# Mutating a minibinder against Brother of CDO

Target, an Ig-like C2-type domain of human Brother of CDO: PQVTVQPASTVQKPGGTVILGCVVEPPRMNVTWRLNGKELNGSDDALGVLITHGTLVITALNNHTVGRYQCVARMPAGAVASVPATVT

Starting minibinder, 91 residues: SARLLRIIARETREAERAGDIEAFARLLMILYENIYRALNEDSDDEEAAERFRRMFRAIREAHARNDFEALVRLFREVEVELERVLRRMAQ

A model of the two together, with the target as the first chain:
């Protein structure tokens, strides 16, 4: 697979909304997200993180959701990770 | 989910209003990809995939030309699709 849209590093004020997008080819490929190298297990309402495939939304930025984000597209032969996007 | 789509759409409208062409183009691509996935959740429709690629190319080309009016026209088209998806999800 190939990442055709990389997540963009974002500076946002506390409580602001951040949207990170990762679009891969071929379309509809399985995509997961990492924060600081650790894989996220989907959306986390308590943390205010919404994930749908290649889209991650931080509804209200806080000290627990800042960091380095990467999306990972998976194939049986391996995985491709995006360029890291820093969220501060 | 409908909540995620509404958040992306809101941020896209804000980028349009601000005239931030870089954010607008990026958010528009993200929004359309989410619409595509929602409409094609249960099938691999090659015609739908080709429509997705054409829209994506159109957005990229308009962005490369700094053609804000073209991006606005594409967003209006995307908004029609968004309304259809959101209406379906509400049922």
């Amino acid at each position: 697979p190939q990442v055709t849209v990389q997540p963009a590093s974002t500076v946002q004020k506390p409580g602001g909304t951040v949207i990170l997008g990762c679009v891969v080819e071929p379309p509809r490929m399985n995509v997961t997200w990492r924060l600081n190298g650790k894989e996220l297990n989907g959306s986390d309402d308590a943390l205010g993180v919404l994930i749908t495939h290649g889209t991650l939304v931080i509804t209200a930025l806080n000290n627990h959701t800042v960091g380095r984000y990467q999306c990972v597209a998976r194939m049986p032969a391996g995985a491709v990770a995006s360029v890291p996007a820093t969220v501060t | 989910s409908a909540r995620l789509l509404r958040i992306i759409a809101r941020e896209t409208r804000e980028a349009e209003r601000a005239g931030d062409i870089e954010a607008f183009a990026r958010l528009l691509m993200i929004l359309y990809e989410n619409i595509y996935r929602a409409l094609n959740e249960d099938s691999d429709d090659e015609e739908a995939a080709e429509r997705f690629r054409r829209m994506f190319r159109a957005i990229r080309e308009a962005h490369a030309r700094n053609d804000f009016e073209a991006l606005v026209r594409l967003f209006r088209e995307v908004e029609v699709e968004l309304e259809r998806v959101l209406r379906r999800m509400a049922q």

The site ran across the target's strands, from Ile19, Leu50 and Val57 past Val5 and Val23, to loops carrying Pro27, Arg28 and His53. Binder helix 1 covered the Leu50 end, helix 2 crossed the middle toward Arg28, and helix 3 lay beside Thr4 and Glu25.

All structures and outcomes here were predicted by a model, and none was measured experimentally. Each step mutated the template, meaning the best binder so far, and was compared with it.

## Step 1: L4Y, E11V

Binder Leu4 rested on target Leu50, Thr55 and Val57, and Glu11 on Thr17 and Ile19. The pair left predicted binding about the same. Tyr4 touched target Thr52 instead, while Val11 kept the glutamate's partners, suggesting some tolerance at both positions. The starting design remained the template.

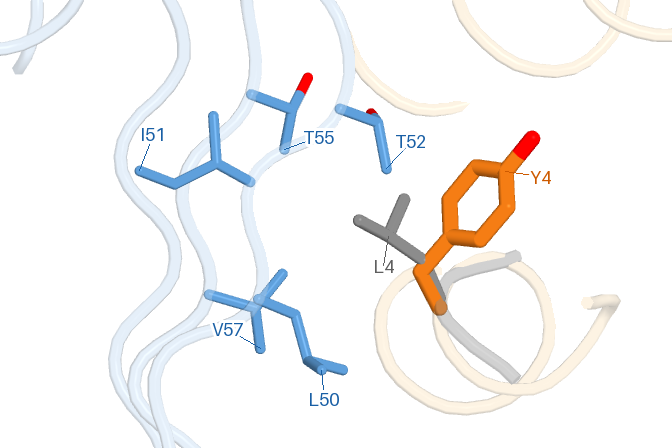
L4Y near target Leu50, Thr52, Thr55 and Val57, with the old side chain gray, the new one orange and target residues blue. Each close-up shows one of several predicted models, with close polar atoms joined by dashes; the text follows the consensus of the predictions, so the two can differ.

## Step 2: L4V, R26H, E41H

Leu4 sat on the target's Leu50 patch, Arg26 touched target Ala8 and hydrogen-bonded to the Gln6 backbone, and Glu41's backbone bonded to target Arg28. The calculation favored this set, which became the template. Val4 met target Leu50 and Thr52, His26 kept only Ala8, and His41 preserved the backbone bond. With no obvious gain in contacts, the improvement went unexplained.

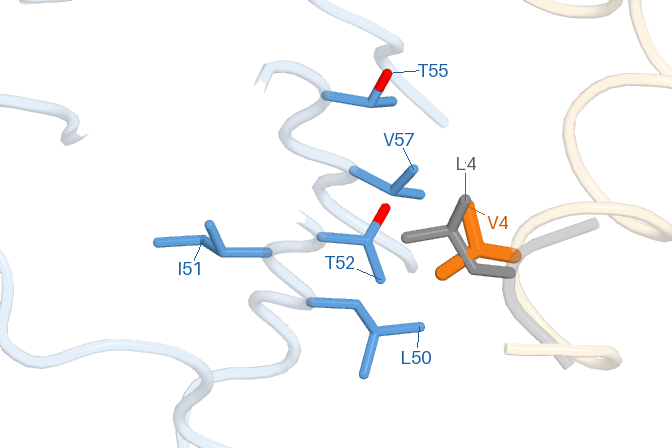
L4V beside target Leu50, Thr52, Thr55 and Val57.

## Step 3: N40E, A49L, R60K

Asn40's backbone bonded to target Arg28, Ala49 grazed target Pro27, and Arg60 bonded to the target's Thr4 backbone. These mutations were expected neither to help nor to hurt, and were dropped. Lys60 kept the bond, as another long hydrogen-bond donor could. Leu49 settled against target Pro27, perhaps offsetting the bonds to Arg28 lost at binder positions 40, 43 and 44.

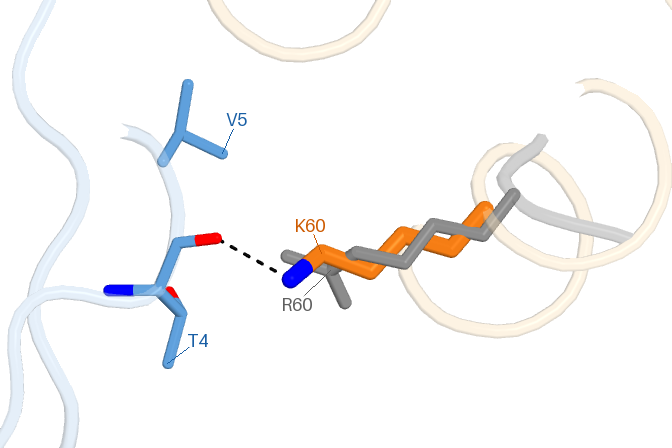
R60K beside target Thr4 and Val5.

## Step 4: I8T, N34L, D44P, R60A

Ile8 touched target Ile19, and Asn34 hydrogen-bonded to target Thr52 and Thr55. Asp44 formed a salt bridge with target Arg28, while Arg60 held the Thr4 backbone. The variant was predicted to bind far more weakly. Thr8 and Leu34 stayed against the same partners, but the polar bonds from positions 34, 44 and 60 disappeared. Their combined loss may have been responsible.

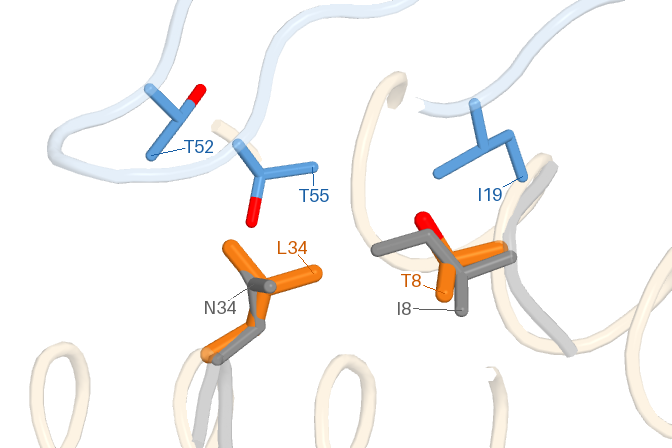
N34L and I8T with target Ile19, Thr52 and Thr55.

## Step 5: V4I, L27M, I30T, D44E

Val4 contacted target Leu50 and Thr52, Leu27 and Ile30 shared target Ile19, Ile30 also covered Gly21, and Asp44 paired with Arg28. The calculation strongly disfavored the combination. Ile4, Met27 and Glu44 retained their partners, whereas Thr30 shifted to target Thr55 and binder Arg60 lost its bond. A smaller, polar residue over the target's glycine was a plausible cause, though not isolated.

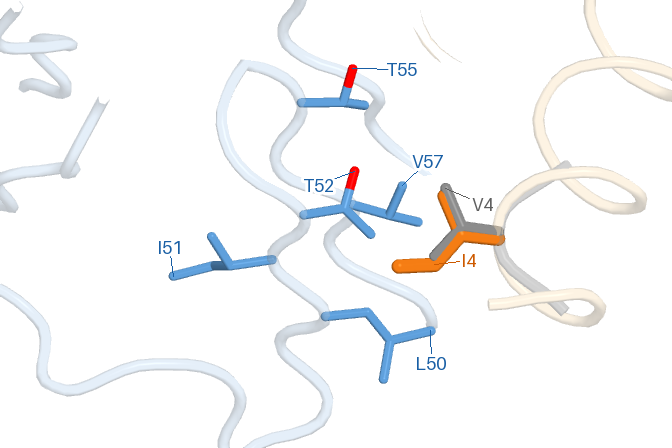
V4I among target Leu50, Thr52, Thr55 and Val57.

## Step 6: H26N, R37H, R60G

His26 lay on target Ala8. Arg37 leaned on target Arg28 and His53 and bonded to the Met29 backbone, as Arg60 did to that of Thr4. Replacing them was expected to hurt. Asn26 only brushed the target, His37 kept just His53, and Gly60 made no lasting contact. The shorter residues probably could not reach the target backbone.

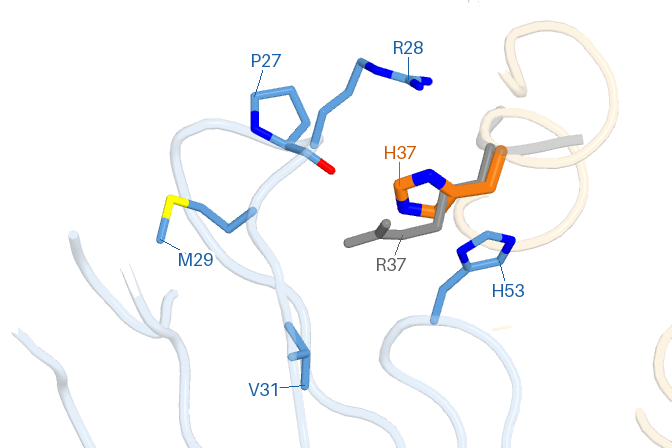
R37H near target Arg28, Met29 and His53.

## Step 7: I7W, R37Q

Ile7 touched target Val57, while Arg37 engaged target Arg28, Met29 and His53. This design was predicted to bind more weakly. Trp7 spread across target Thr17, Val57 and Thr59, and Gln37 touched His53 and bonded to the Pro27 backbone. Other contacts came and went, with binder Arg10 losing target Thr17 and Ile30 losing Ile19. The bulky indole may have altered how the binder sat.

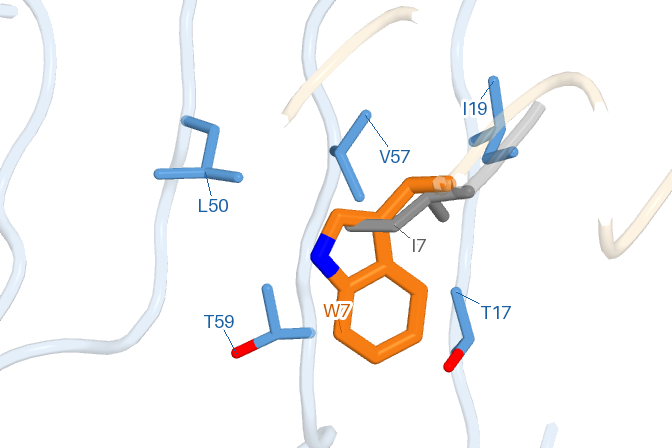
I7W with target Thr17, Val57 and Thr59.

## Step 8: R10L, R37Q, H41I

Arg10 hydrogen-bonded to target Thr17, Arg37 reached the target's Met29 backbone, and His41's backbone bonded to target Arg28. The calculation showed no clear preference, so the template stayed. Leu10 lost contact and Gln37 kept only target His53, while Ile41 retained a bond that needed no particular side chain. Tolerance of Gln37 here pointed toward tryptophan as the trouble in step 7.

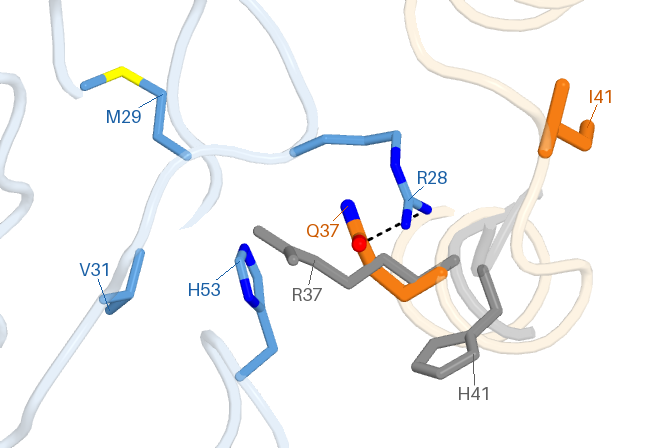
R37Q and H41I beside target Arg28, Met29 and His53.

## Step 9: R3G, S43D, R53Y

Arg3 lay against target Leu50, Ser43's backbone bonded to target Arg28, and Arg53 formed a salt bridge with target Glu25. The set was disfavored by the calculation. Gly3 lost its contact, Asp43 scarcely reached Arg28, and Tyr53 moved onto target Pro27, which binder Phe52 left. Losing either the charge pair or the cover over Leu50 could have contributed.

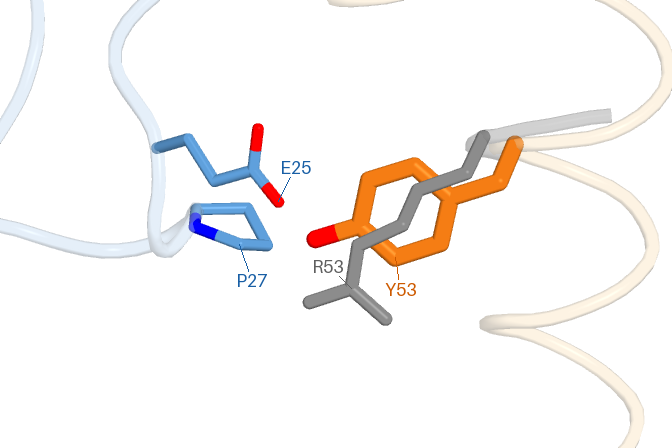
R53Y near target Glu25 and Pro27.

## Step 10: R3K, I8T

Arg3 and Ile8 covered target Leu50 and Ile19, respectively. Predicted binding was essentially unchanged, and neither mutation was kept. Lys3 and Thr8 held the same partners, lysine presumably supplying an aliphatic stem like arginine's. The result also made I8T an unlikely sole cause of the drop in step 4.

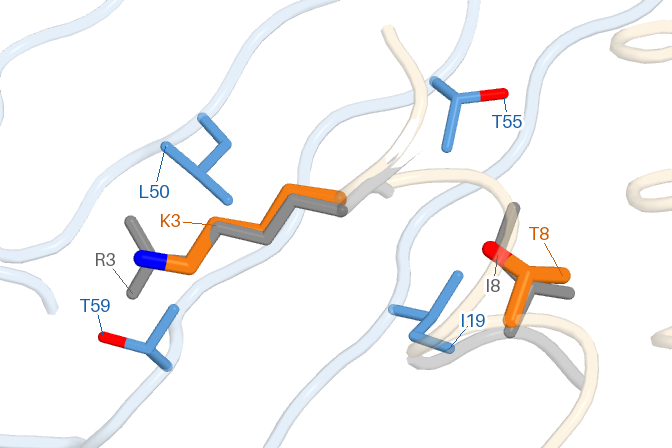
I8T and R3K with target Ile19 and Leu50.

## Step 11: E11Y, F56I

Glu11 touched target Thr17 and Ile19, and Phe56 rested on target Val5 and Val23. The double mutant was predicted to bind more tightly and became the template. Tyr11 kept both partners and added a hydrogen bond to Thr17, which binder Arg10 released. Ile56 had no persistent contact. Tyrosine's ring and hydroxyl may have suited this partly polar patch, but the two mutations were not tested separately.

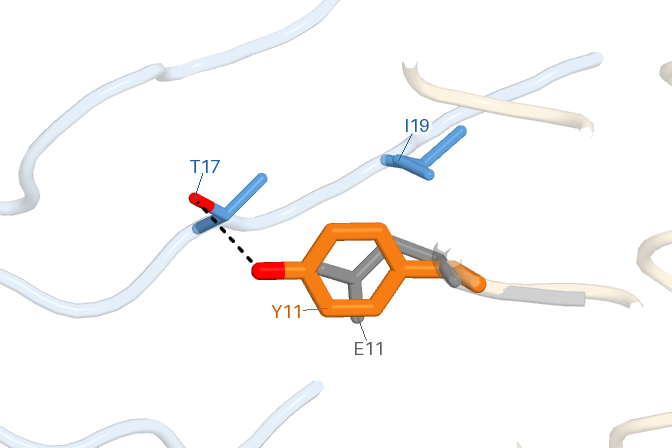
E11Y against target Thr17 and Ile19.

## Step 12: Y11E, E33N, N34L, F52H

Tyr11 engaged target Thr17 and Ile19, Glu33 touched target Val23, Asn34 bonded to target Thr55, and Phe52 covered Val23 and Pro27. Together the mutations were expected to help, and all were carried forward, including the return to Glu11.

Asn33 hydrogen-bonded to the target's Cys22 backbone, and Leu34 nestled among target Thr52, His53 and Thr55. Glu11 kept only Ile19, and His52 only Pro27. An amide can donate a hydrogen bond where a carboxylate cannot, and leucine can meet threonine methyl groups, so the center may have fitted better. N34L had also appeared in the strongly disfavored step 4, so any benefit apparently depended on, or could be outweighed by, other changes.

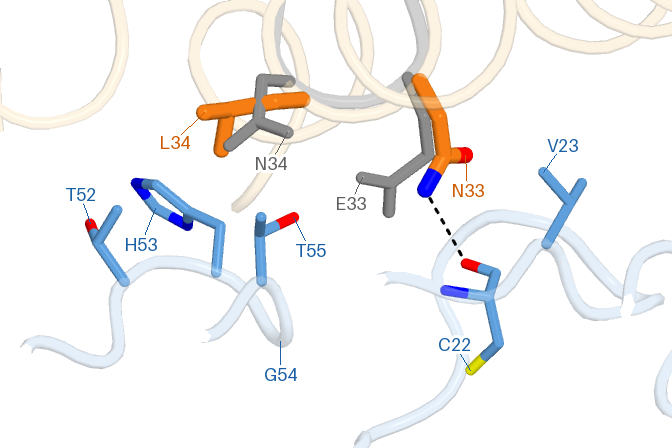
E33N and N34L with target Cys22, Val23, Thr52, His53 and Thr55.

## Step 13: L34M, I56T

Leu34 contacted target Thr52, His53 and Thr55, and in this template Ile56 reached target Val23. Much weaker binding was predicted for the pair. Met34 lost Thr52, Thr56 made no stable contact, and binder Ile30 left target Cys22. Flexible methionine and small, polar threonine may have filled these spaces less well.

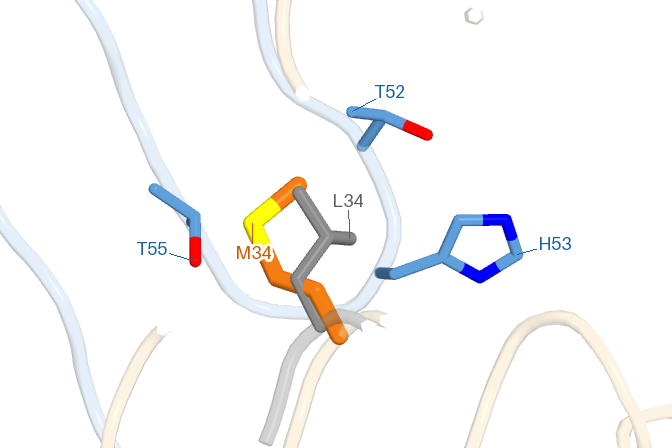
L34M beside target Thr52, His53 and Thr55.

## Step 14: I30L, H41S, S43F, H52Y

Ile30 covered target Gly21 and Cys22, and His52 touched target Pro27. The backbones of His41 and Ser43 bonded to target Arg28, with His41 also meeting His53. The calculation disfavored this variant. Leu30 lost Cys22, Ser41 lost His53 and Phe43 lost the bond, although Tyr52 stayed on Pro27. Leucine's different branching may have fitted the strand less closely, with the loop changes possibly adding to the cost.

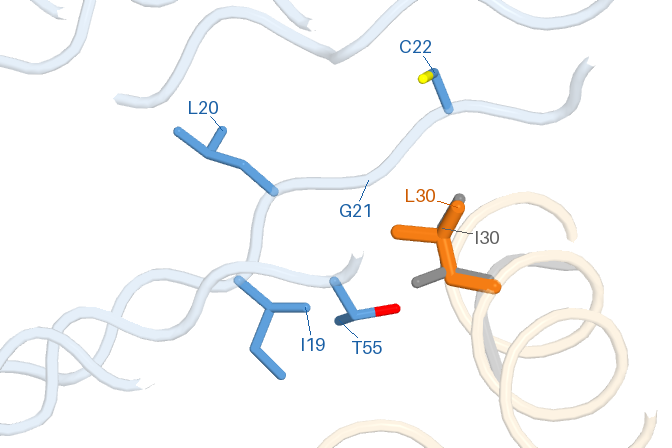
I30L over target Ile19, Gly21 and Cys22.

## Step 15: E11T, I30L, I56V

Glu11 touched target Ile19, Ile30 lay over target Gly21 and Cys22, and Ile56 met target Val23. These changes were expected to hurt substantially. Thr11 kept its partner, but Leu30 again lost Cys22 and Val56 fell out of contact. Binder Asn33 also lost its bond to Cys22, suggesting that even conservative hydrophobic swaps could unsettle the center.

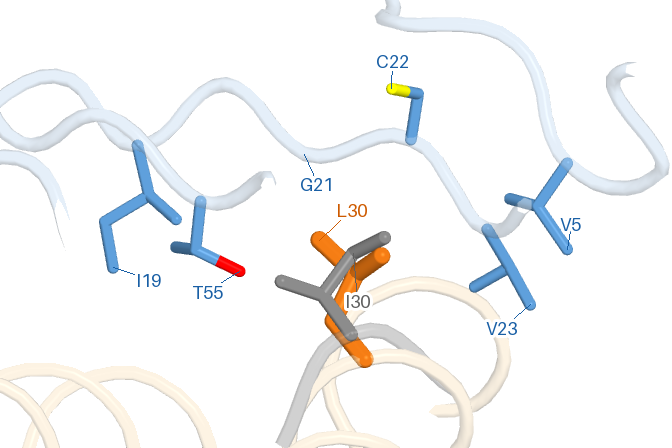
I30L near target Gly21, Cys22 and Val23.

## Step 16: R3V, R37Y

Arg3 rested on target Leu50, and Arg37 now bonded to the backbones of target Pro27, Met29 and His53. The mutant was predicted to bind far more weakly. Val3 hardly reached Leu50, while Tyr37 lay against target Arg28 and His53 and bonded to the Arg28 backbone. Binder Ser1 and Asn33 lost their bonds too. A hydroxyl probably could not replace the network made by arginine's guanidinium group.

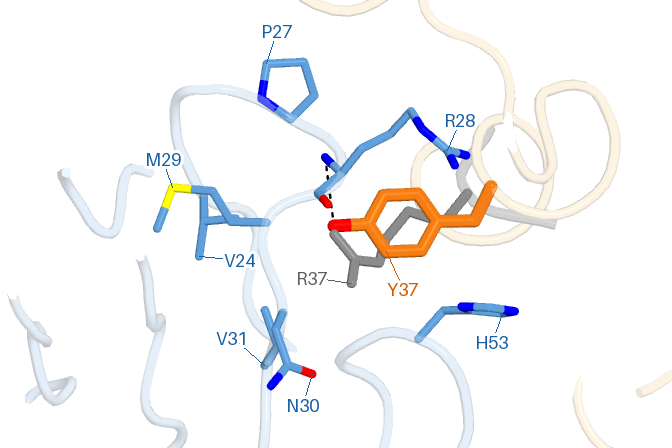
R37Y among target Pro27, Arg28, Met29 and His53.

## Step 17: S1Q, I8M, Y36L

Ser1's backbone bonded to target Thr52, Ile8 spanned target Ile19 and Val57, and Tyr36 lay on target Pro27 and Arg28. The calculation heavily disfavored the set. Gln1 merely skimmed Thr52, Met8 kept only Ile19, and Leu36 lost hold of the target loop. Binder Ile30 and Asn33 also left target Cys22. Removing the aromatic ring beside proline may have mattered, but the losses were too widespread to assign.

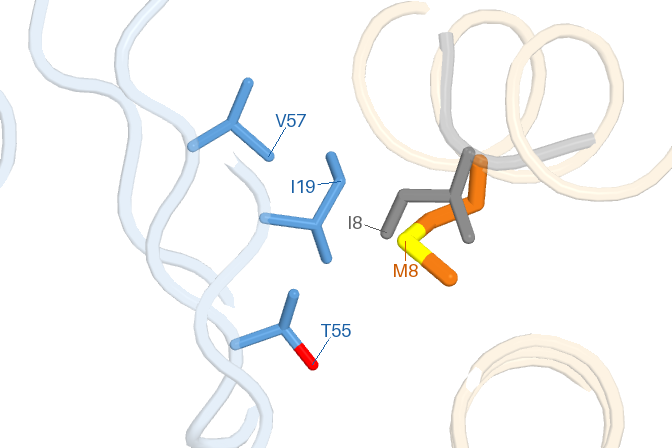
I8M beside target Ile19, Thr55 and Val57.

## The final design and the target's preferences

The best design came from step 12: SARVLRIIARETREAERAGDIEAFAHLLMILYNLIYRALNHDSDDEEAAERHRRMIRAIREAHARNDFEALVRLFREVEVELERVLRRMAQ

It carried L4V, R26H, E33N, N34L, E41H, F52H and F56I. Its interface was modelled with confidence, and it was predicted to bind far more tightly than the start.

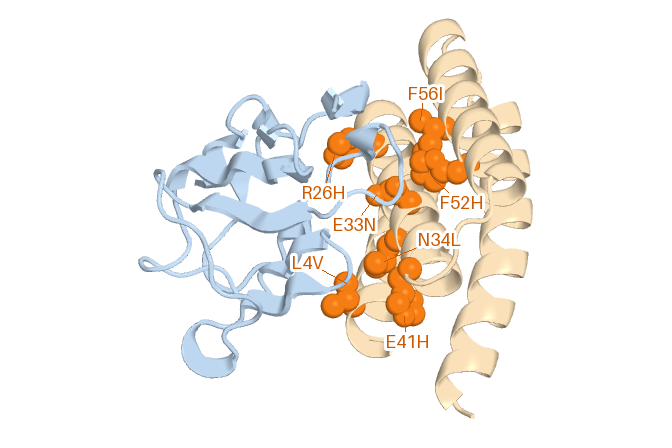
The final complex, with the target pale blue, the binder pale orange and side chains that differ from the start as orange spheres.

Mutations always came in groups, so preferences at single positions remained inferences. The predictions favored a closely fitted helix 2: isoleucine at 30 over target Gly21 and Cys22, an amide at 33 for the Cys22 backbone, and leucine at 34 against Thr52, His53 and Thr55. Further along, they favored keeping an aromatic ring at 36 beside target Pro27 and arginine at 37 to reach the loop backbones, although an earlier template tolerated glutamine there.

On the flanks, the favored designs had long, basic side chains at binder positions 3, 53 and 60, facing target Leu50, Glu25 and the Thr4 backbone. Branched hydrophobic residues at 4, 7, 8 and 56 covered the target's strands. Binder positions 10, 11 and 41 accepted more varied chemistry. The predictions argued against a bulky ring at 7, short residues at 3 or 60, anything smaller than isoleucine at 56, and even such mild-looking swaps as leucine at 30 or methionine at 34.